# Shaping a nanobody against a DUF4387 protein

The target is a bacterial DUF4387 domain-containing protein, and the binder is a nanobody. All structures here are computed, and every verdict on binding is a prediction drawn from a modelled interface rather than a measurement.

Target sequence: MATIYQTAKYIRSKSAGPFWFTIDIFCDGPERFAEFKNSKNIRAETFARIYGAEPDQVKLFFVPDINVIKISIPRKNPQGYRYEKDMHGGQQYTLILDVEL

Starting nanobody: QVQLQESGGGLVQAGGSLRLSCAASGNLSRLYLVGWYRQAPGKERELVASITLNGRADYADSVKGRFTISRDNAKNTVYLQMNSLKPEDTAVYYCAAIEIREEGDALVLGRGYDYWGQGTQVTVSS

Structure prediction before any mutation:
């Protein structure tokens, strides 16, 4: 079973204000994109579990025109909170790399 | 720049055990994937086992149930525990790694290994 690391081309994480972040999964073509769209594990519940959020707070968007999957996730702590600074280093998206499709 | 150093190879009788170590010169948490490969004389190099930063391990069919890969980030070391060794396991064993590589604000995926160690000889006598 292929993983996100094995299937995606890029992953980008960006802040969406102090209370949210997004992960964009960029696929190399529509065939790789379809593997994500058809996967039983690429679901809000999966990412909610990884990031400690409720499933109904996680938004998952499949954008076929550009072969991107966008995941919107609430932050546990606002960006810039003092003892959260170690999590600002962009390591957030490494947590999803082993997810099987 | 990360350097990988293998150790723990040697001569062992069939049925015996060895533990290989792969020590990283930098912070192991910067390495997404660490793998052990082996190459016997006259054969192609083959994957033996690999482990990700998140602890997912994969094994070649020929070693499943006998070999265990593990990762100790505090010691900057990846281990390969090799049990029930067979003469067919005789090879030079190499440690290899993929670094977490960011370009701008994105993680670049799906690339080959960035670093290789020098290798350590494992010889299993009958």
């Amino acid at each position: 079973m292929a993983t996100i690391y094995q299937t995606a081309k890029y992953i980008r994480s960006k802040s969406a204000g102090p209370f949210w972040f997004t992960i964009d999964i960029f696929c190399d073509g529509p065939e790789r994109f379809a593997e994500f769209k058809n996967s039983k594990n690429i679901r809000a519940e999966t990412f909610a579990r990884i990031y400690g959020a409720e499933p109904d707070q996680v938004k998952l968007f499949f954008v076929p025109d550009i072969n991107v999957i966008k995941i919107s996730i609430p932050r546990k702590n606002p960006q810039g909170y003092r003892y959260e600074k170690d999590m600002h280093g962009g390591q957030q998206y490494t947590l999803i790399l082993d997810v099987e499709l | 720049q990360v350097q990988l150093q293998e150790s723990g190879g040697g001569l062992v009788q069939a049925g015996g055990s060895l533990r290989l170590s792969c020590a990283a010169s930098g912070n192991l948490s910067r390495l997404y994937l660490v793998g052990w490969y082996r190459q016997a004389p006259g054969k192609e190099r083959e994957l033996v086992a690999s482990i990700t930063l998140n602890g997912r391990a994969d094994y070649a069919d020929s070693v499943k149930g006998r070999f265990t890969i593990s990762r100790d980030n505090a010691k900057n070391t990846v281990y390969l525990q090799m049990n029930s060794l067979k003469p067919e396991d005789t090879a030079v064993y190499y440690c290899a790694a993929i670094e977490i590589r960011e370009e701008g604000d994105a993680l670049v995926l799906g690339r080959g290994y960035d670093y290789w160690g020098q290798g350590t000889q494992v010889t299993v006598s009958s």

Residues are numbered sequentially along each chain, not by an antibody scheme.

The starting design uses all three binding loops. In CDR1, Tyr32 rests on target Tyr5 and Leu97 and hydrogen-bonds to target Asp98. CDR2 gathers around the same aspartate with Thr52, Asn54 and Arg56. CDR3 runs alongside a target strand, where the backbones of binder Leu107 and Leu109 pair with target Ile11 and Lys9.

Each variant is made from, and compared with, the best design so far, called the current lead.

## CDR1 and CDR2 around target Asp98

Problem: Binder Tyr32 touches target Tyr5, Leu97 and Asp98. Is the Y32H variant predicted to hold the target more tightly?

Solution: Seemingly not; its grip loosens greatly, and no reliable pose emerges. Histidine is aromatic and can hydrogen-bond, but it is probably too short to cover the hydrophobic pair and also reach the aspartate. The starting design remains the lead.

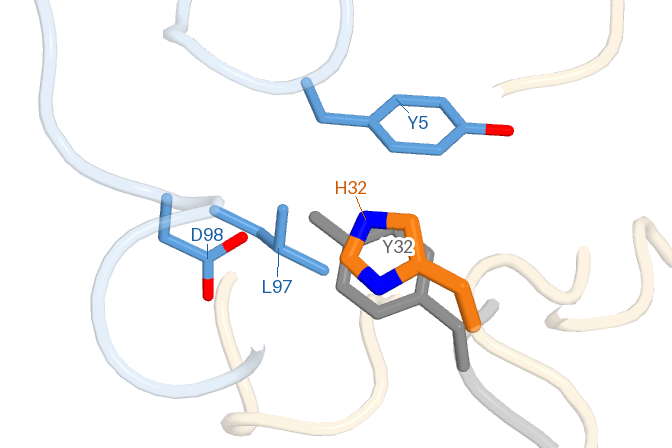
The Y32H swap beside target Tyr5, Leu97 and Asp98, with the old side chain gray, the new one orange and target residues blue. In every panel, a dashed line is a polar contact in that particular model; the text goes by what most predictions agree on, which may be fewer bonds.

Problem: Binder Arg56 lies against target Asp98 and Glu100, forming a salt bridge with the latter. Should R56Q be avoided?

Solution: Yes, predicted binding drops, and the swap is discarded. The variant's placement is uncertain, but glutamine lacks the positive charge that likely suits these two acidic neighbours.

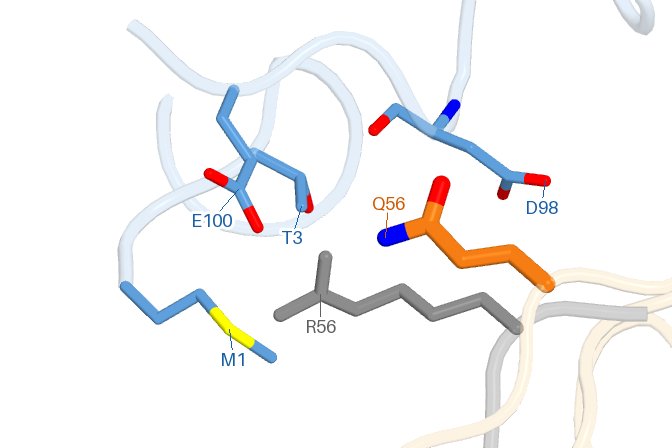
The R56Q swap with target Met1, Thr3, Asp98 and Glu100.

Problem: Binder Thr52 sits against target Asp98 and hydrogen-bonds to it. Is the T52K variant expected to bind worse than the current lead?

Solution: Yes, far worse, with no dependable pose, so threonine stays. Lysine complements aspartate in charge, but its long chain may not fit where a small hydroxyl-bearing residue already makes contact.

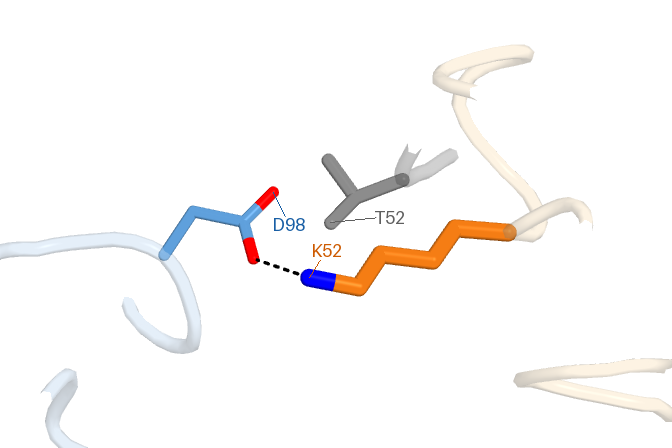
The T52K swap next to target Asp98.

Problem: Y32S replaces the binder ring that spans target Tyr5, Leu97 and Asp98. Does the variant gain or lose predicted affinity?

Solution: It loses a great deal and is dropped. The model cannot place it with confidence. Serine keeps a hydroxyl, but without the ring it presumably neither reaches the aspartate nor covers the nonpolar surface.

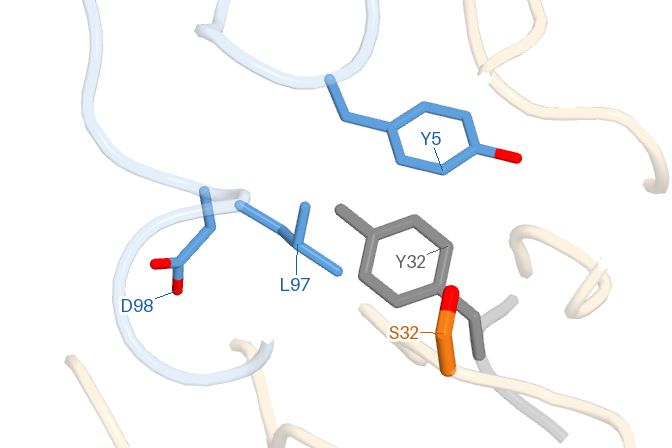
The Y32S swap with target Tyr5, Leu97 and Asp98.

## CDR3 and its neighbours along the strand and helices

Problem: Binder Leu107 pairs its backbone with target Ile11 and leans on target Tyr93 and Leu97. Does the L107Y variant hold on more tightly in the model?

Solution: Seemingly yes, and it becomes the current lead. The pose shifts: Tyr107 pairs with target Ser13 and lies against target Gly90 and Tyr93, while binder Leu109 takes over the pairing with Ile11. CDR3 has in effect slid two residues along the strand.

Binder Val108 gains contact with target Arg12, and the backbone of binder Gly110 bonds to target Tyr5. A few contacts go, including the hydrogen bond from binder Glu102 to target Tyr93. The broad ring probably fits well over the exposed helix surface at Gly90, favoring the new register.

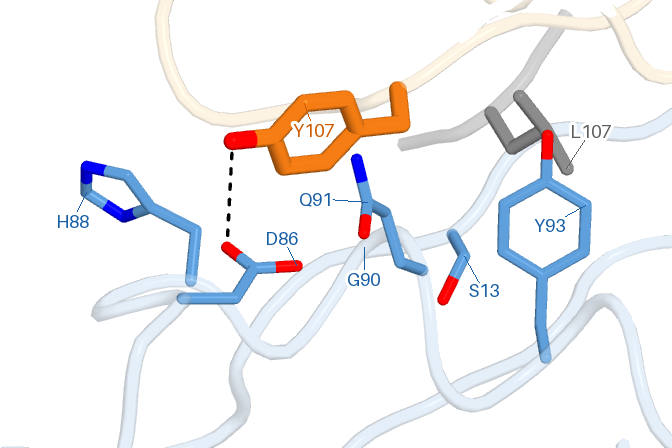
The L107Y swap, with the old binder laid onto the new pose, among target Ser13, Asp86, His88, Gly90, Gln91 and Tyr93.

Problem: Binder Tyr32 bridges target Tyr5, Leu97 and Asp98, Gly55 grazes Asp98, and Leu109 touches target Tyr5 while pairing with Ile11. Should the combination Y32Q, G55L and L109I be avoided?

Solution: Yes, predicted binding drops sharply, no convincing pose remains, and the lead stands. Losing Tyr32 is a plausible cause given the earlier swaps there, but the three effects cannot be separated.

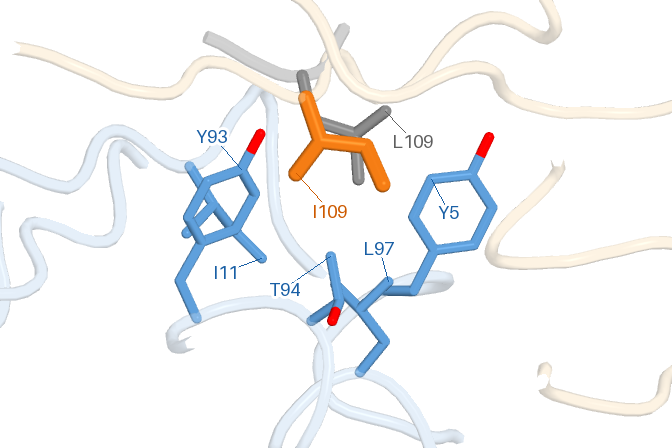
The L109I swap with target Tyr5, Ile11, Tyr93, Thr94 and Leu97.

Problem: Binder Ile100 rests on target Tyr93. Is the I100L variant a poorer predicted binder than the current lead?

Solution: Yes, it is worse and is set aside. Leucine touches target Gln91 and Thr94 instead of Tyr93. The two side chains are equal in size, so isoleucine's branching near the backbone probably fits this helix better.

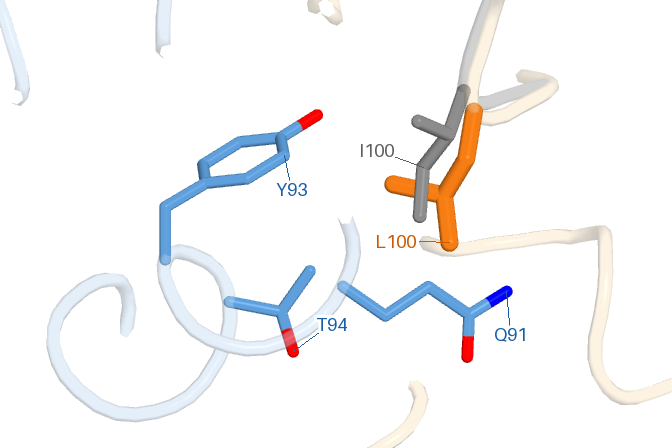
The I100L swap with target Gln91, Tyr93 and Thr94.

Problem: Binder Leu33 brushes target Tyr5, Asp105 forms salt bridges with target Arg12 and Lys14, and Leu109 contacts target Tyr5 and Ile11. Do L33Y, D105S and L109I together raise or lower predicted affinity?

Solution: They lower it greatly, leaving the pose unresolved, and none is kept. Serine gives up the charge pairing, and tyrosine may crowd target Tyr5, but no single swap can be blamed.

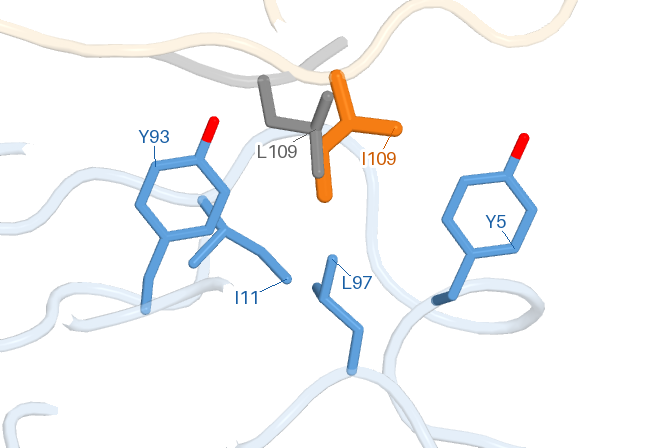
The L109I swap with target Tyr5, Ile11, Tyr93 and Leu97.

Problem: Binder Ile98 makes only glancing contact with target Tyr5. Is the I98W variant expected to grip more tightly?

Solution: Seemingly not; its grip loosens severely, and isoleucine stays. No trustworthy pose is found. A light contact need not mean spare room, and tryptophan may disturb the base of CDR3 or its fit against Tyr5.

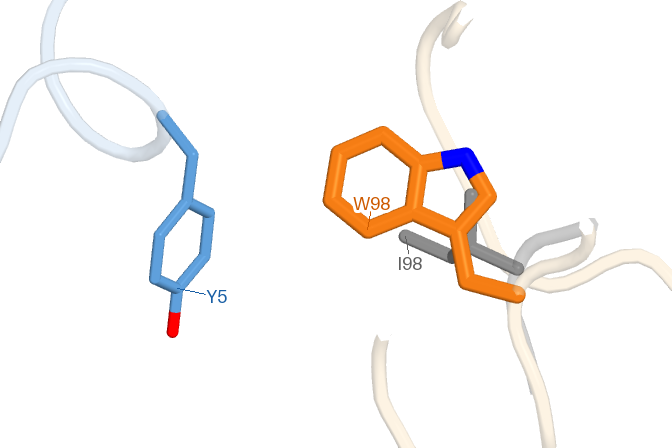
The I98W swap beside target Tyr5.

Problem: Binder Gly55 just skims target Asp98. Should G55S be avoided?

Solution: Not necessarily; it is predicted to be about neutral, so the lead is unchanged. Serine makes no lasting target contact, which suggests a small side chain here adds little. Elsewhere, binder Tyr107 gains a hydrogen bond to the backbone of target His88, without evident benefit.

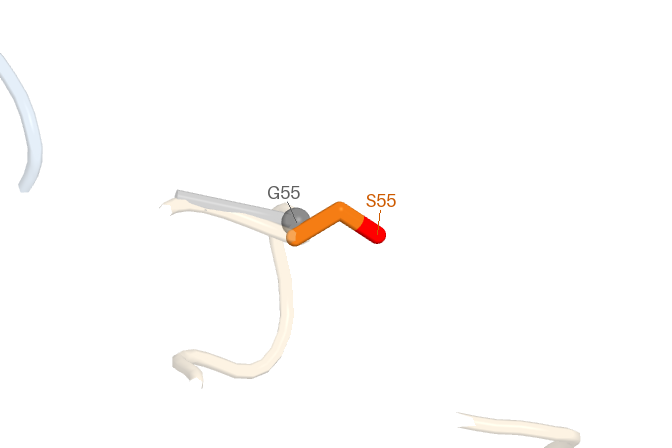
The G55S swap, with no target residue near enough to be drawn.

Problem: Binder Tyr32 meets target Tyr5, Leu97 and Asp98, Asp105 pairs with target Arg12 and Lys14, and Tyr107 contacts target Ser13, Gly90 and Tyr93. Is a variant with Y32D, D105N and Y107N predicted to bind worse than the current lead?

Solution: Yes, much worse, with no credible pose, and it is rejected. It removes two aromatic rings and a salt-bridging charge, and may bring an acid close to target Asp98. Any of these could contribute.

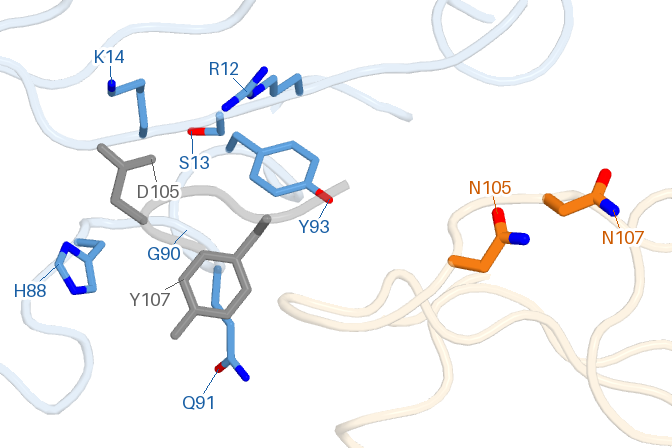
The Y107N and D105N swaps, laid onto the earlier design's pose, with target Arg12, Ser13, Lys14, His88, Gly90, Gln91 and Tyr93.

Problem: Binder Tyr107 lies along target Ser13, Gly90 and Tyr93, Val108 touches target Tyr10 and Arg12, and the Gly110 backbone bonds to target Tyr5. Does a variant with Y107R, V108D and G110D gain or lose computed affinity?

Solution: It loses heavily and cannot be placed reliably, so the lead holds. Three charges enter a closely fitted stretch, where shedding their water is probably costly. Their individual roles are unknown.

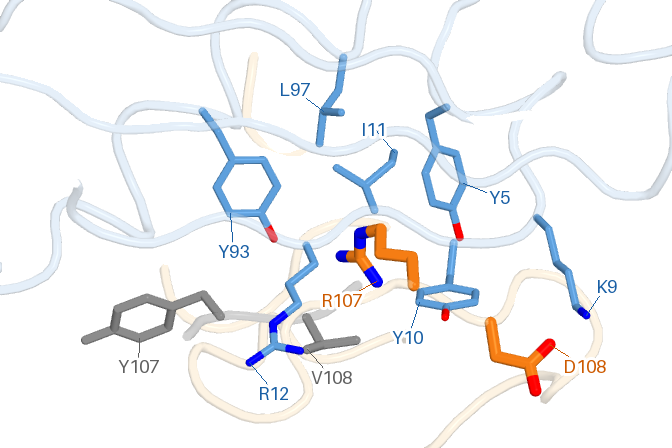
The Y107R and V108D swaps, laid onto the earlier design's pose, with target Tyr5, Lys9, Tyr10, Ile11, Arg12, Tyr93 and Leu97.

## Across the rim and centre of the interface

Problem: Binder Gly112 has no persistent contact with the target. Does the G112E variant hold on more tightly in the model?

Solution: Seemingly yes, and it takes over as the current lead. Glutamate makes no steady contact either, though binder Leu53 now meets target Gln91. The contacts do not really explain the gain; replacing a flexible glycine may steady CDR3.

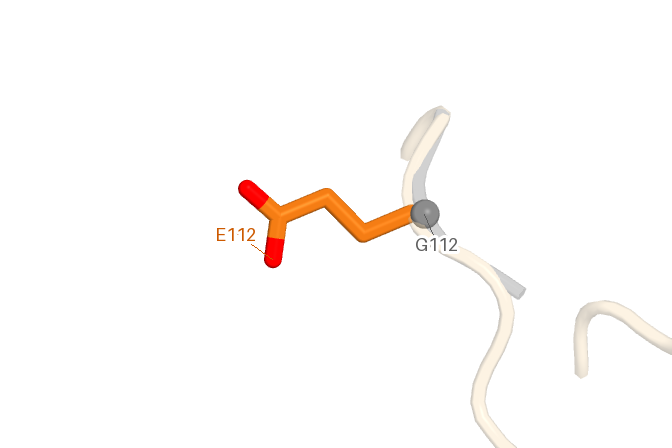
The G112E swap, with no target residue close enough to appear.

Problem: Binder Tyr32 now rests on target Thr94 as well as Tyr5 and Leu97, and still bonds to Asp98. Should Y32R be avoided?

Solution: Yes, predicted binding collapses, no reliable pose survives, and tyrosine stays. Arginine could in principle pair with the aspartate. Like histidine and serine, though, it apparently cannot supply both a broad nonpolar ring and a well-placed hydroxyl.

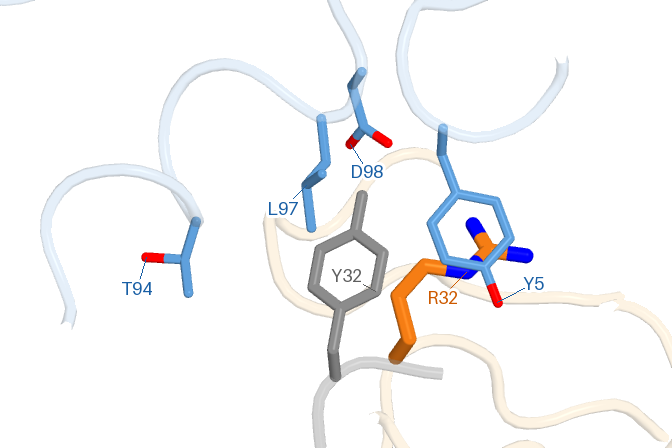
The Y32R swap with target Tyr5, Thr94, Leu97 and Asp98.

Problem: Binder Ser29 grazes target Gln91, Ala106 rests on target Arg12, and Leu109 contacts target Tyr5 and Ile11. Is a variant with S29R, A106S and L109I expected to bind worse than the current lead?

Solution: No, it is better, and all three swaps carry forward. Arg29 lies against target Gln91, while Ser106 and Ile109 keep their predecessors' contacts. Binder Asn54 adds a hydrogen bond to target Thr94, and binder Ile100 gains contact with target Gly90 and Thr94.

A closer fit along that helix may explain the gain, but no one swap can take the credit. L109I is tolerated here, which suggests that its partners caused the earlier losses.

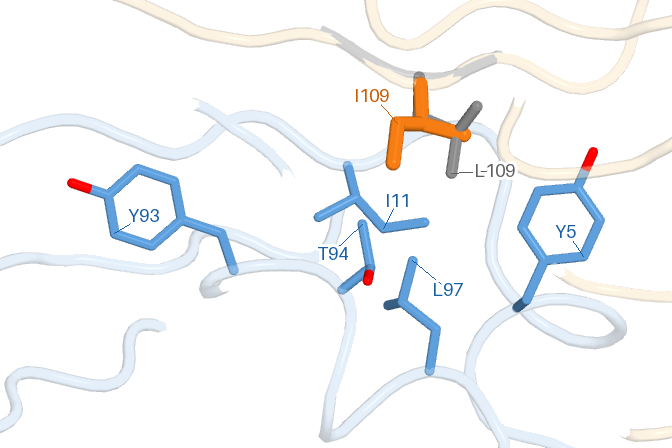
The L109I swap among target Tyr5, Ile11, Tyr93, Thr94 and Leu97.

Problem: Binder Arg30 makes no steady target contact. Does the R30S variant gain or lose predicted affinity?

Solution: It loses affinity, so arginine is retained. Serine makes no lasting contact either. Binder Tyr107 and Ile109 gain backbone hydrogen bonds to target Tyr93, but the salt bridge between binder Glu103 and target Arg12 disappears. The effect seems indirect, and the contacts leave its cause unclear.

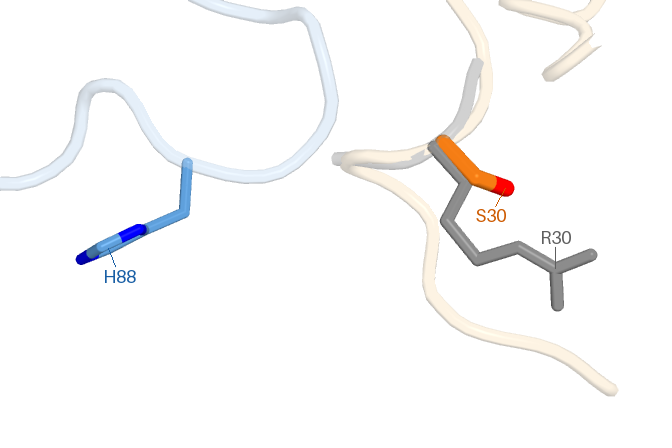
The R30S swap near target His88.

Problem: Binder Thr52 still touches and hydrogen-bonds to target Asp98. Is the T52R variant predicted to hold the target more tightly?

Solution: Seemingly not; its grip loosens greatly, and the lead is unchanged. Arginine does form a salt bridge with Asp98, and binder Asn54 also bonds to that aspartate. However, binder Tyr32 loses its bond to Asp98, and Asn54 loses both of its bonds to target Thr94. As with lysine, a long side chain probably disrupts a network that compact threonine supports.

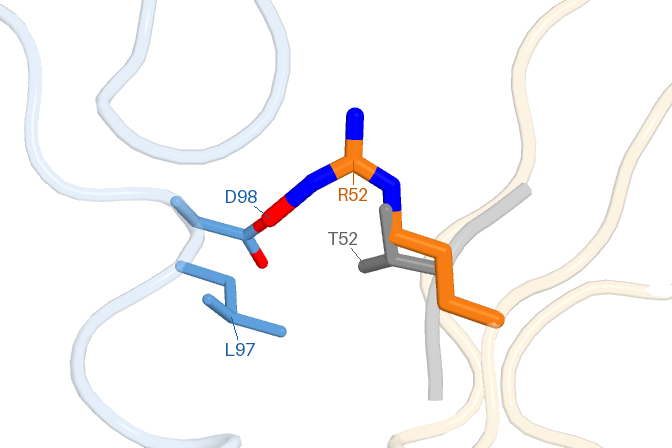
The T52R swap with target Leu97 and Asp98.

## What this target wants from a binder

The best design overall carries S29R, A106S, L107Y, L109I and G112E. It is predicted to bind far better than the starting design, with a confidently modelled interface.

Final nanobody: QVQLQESGGGLVQAGGSLRLSCAASGNLRRLYLVGWYRQAPGKERELVASITLNGRADYADSVKGRFTISRDNAKNTVYLQMNSLKPEDTAVYYCAAIEIREEGDSYVIGREYDYWGQGTQVTVSS

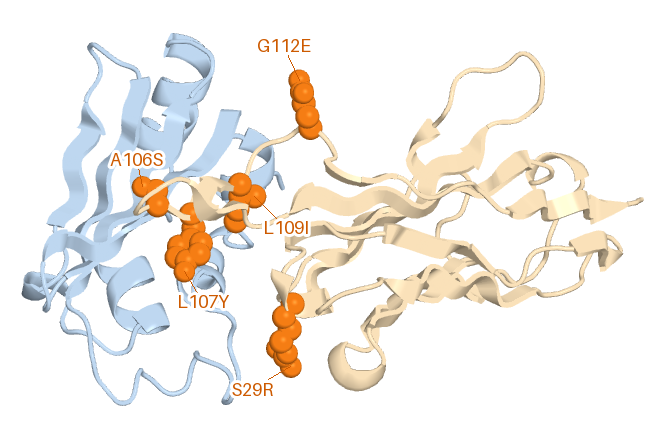
The whole final complex, with the target pale blue, the binder pale orange and side chains that differ from the start as orange spheres.

Around target Asp98, the predictions favor a precise network. Binder Tyr32 supplies a ring for target Tyr5, Thr94 and Leu97 and a hydrogen bond for the aspartate. Small, polar Thr52 shares that aspartate, Asn54 holds target Thr94, and positively charged Arg56 pairs with target Glu100.

Along the target strand, they favor CDR3 backbone pairing with Ser13 and Ile11. This goes with tyrosine at binder position 107, over target Gly90 and Tyr93, and a branched hydrophobic residue at 109, against target Tyr5. Isoleucine suits binder position 100 better than leucine, and binder Glu103 complements target Arg12. Binder Arg30 and Glu112 are also preferred, despite lacking steady contacts.

The predictions argue against replacing binder Tyr32, neutralizing Arg56, putting long basic residues at 52 or tryptophan at 98, and loading the 107–110 stretch with charges. On this surface, a new salt bridge is not expected to help if it displaces the hydrogen bonds around it.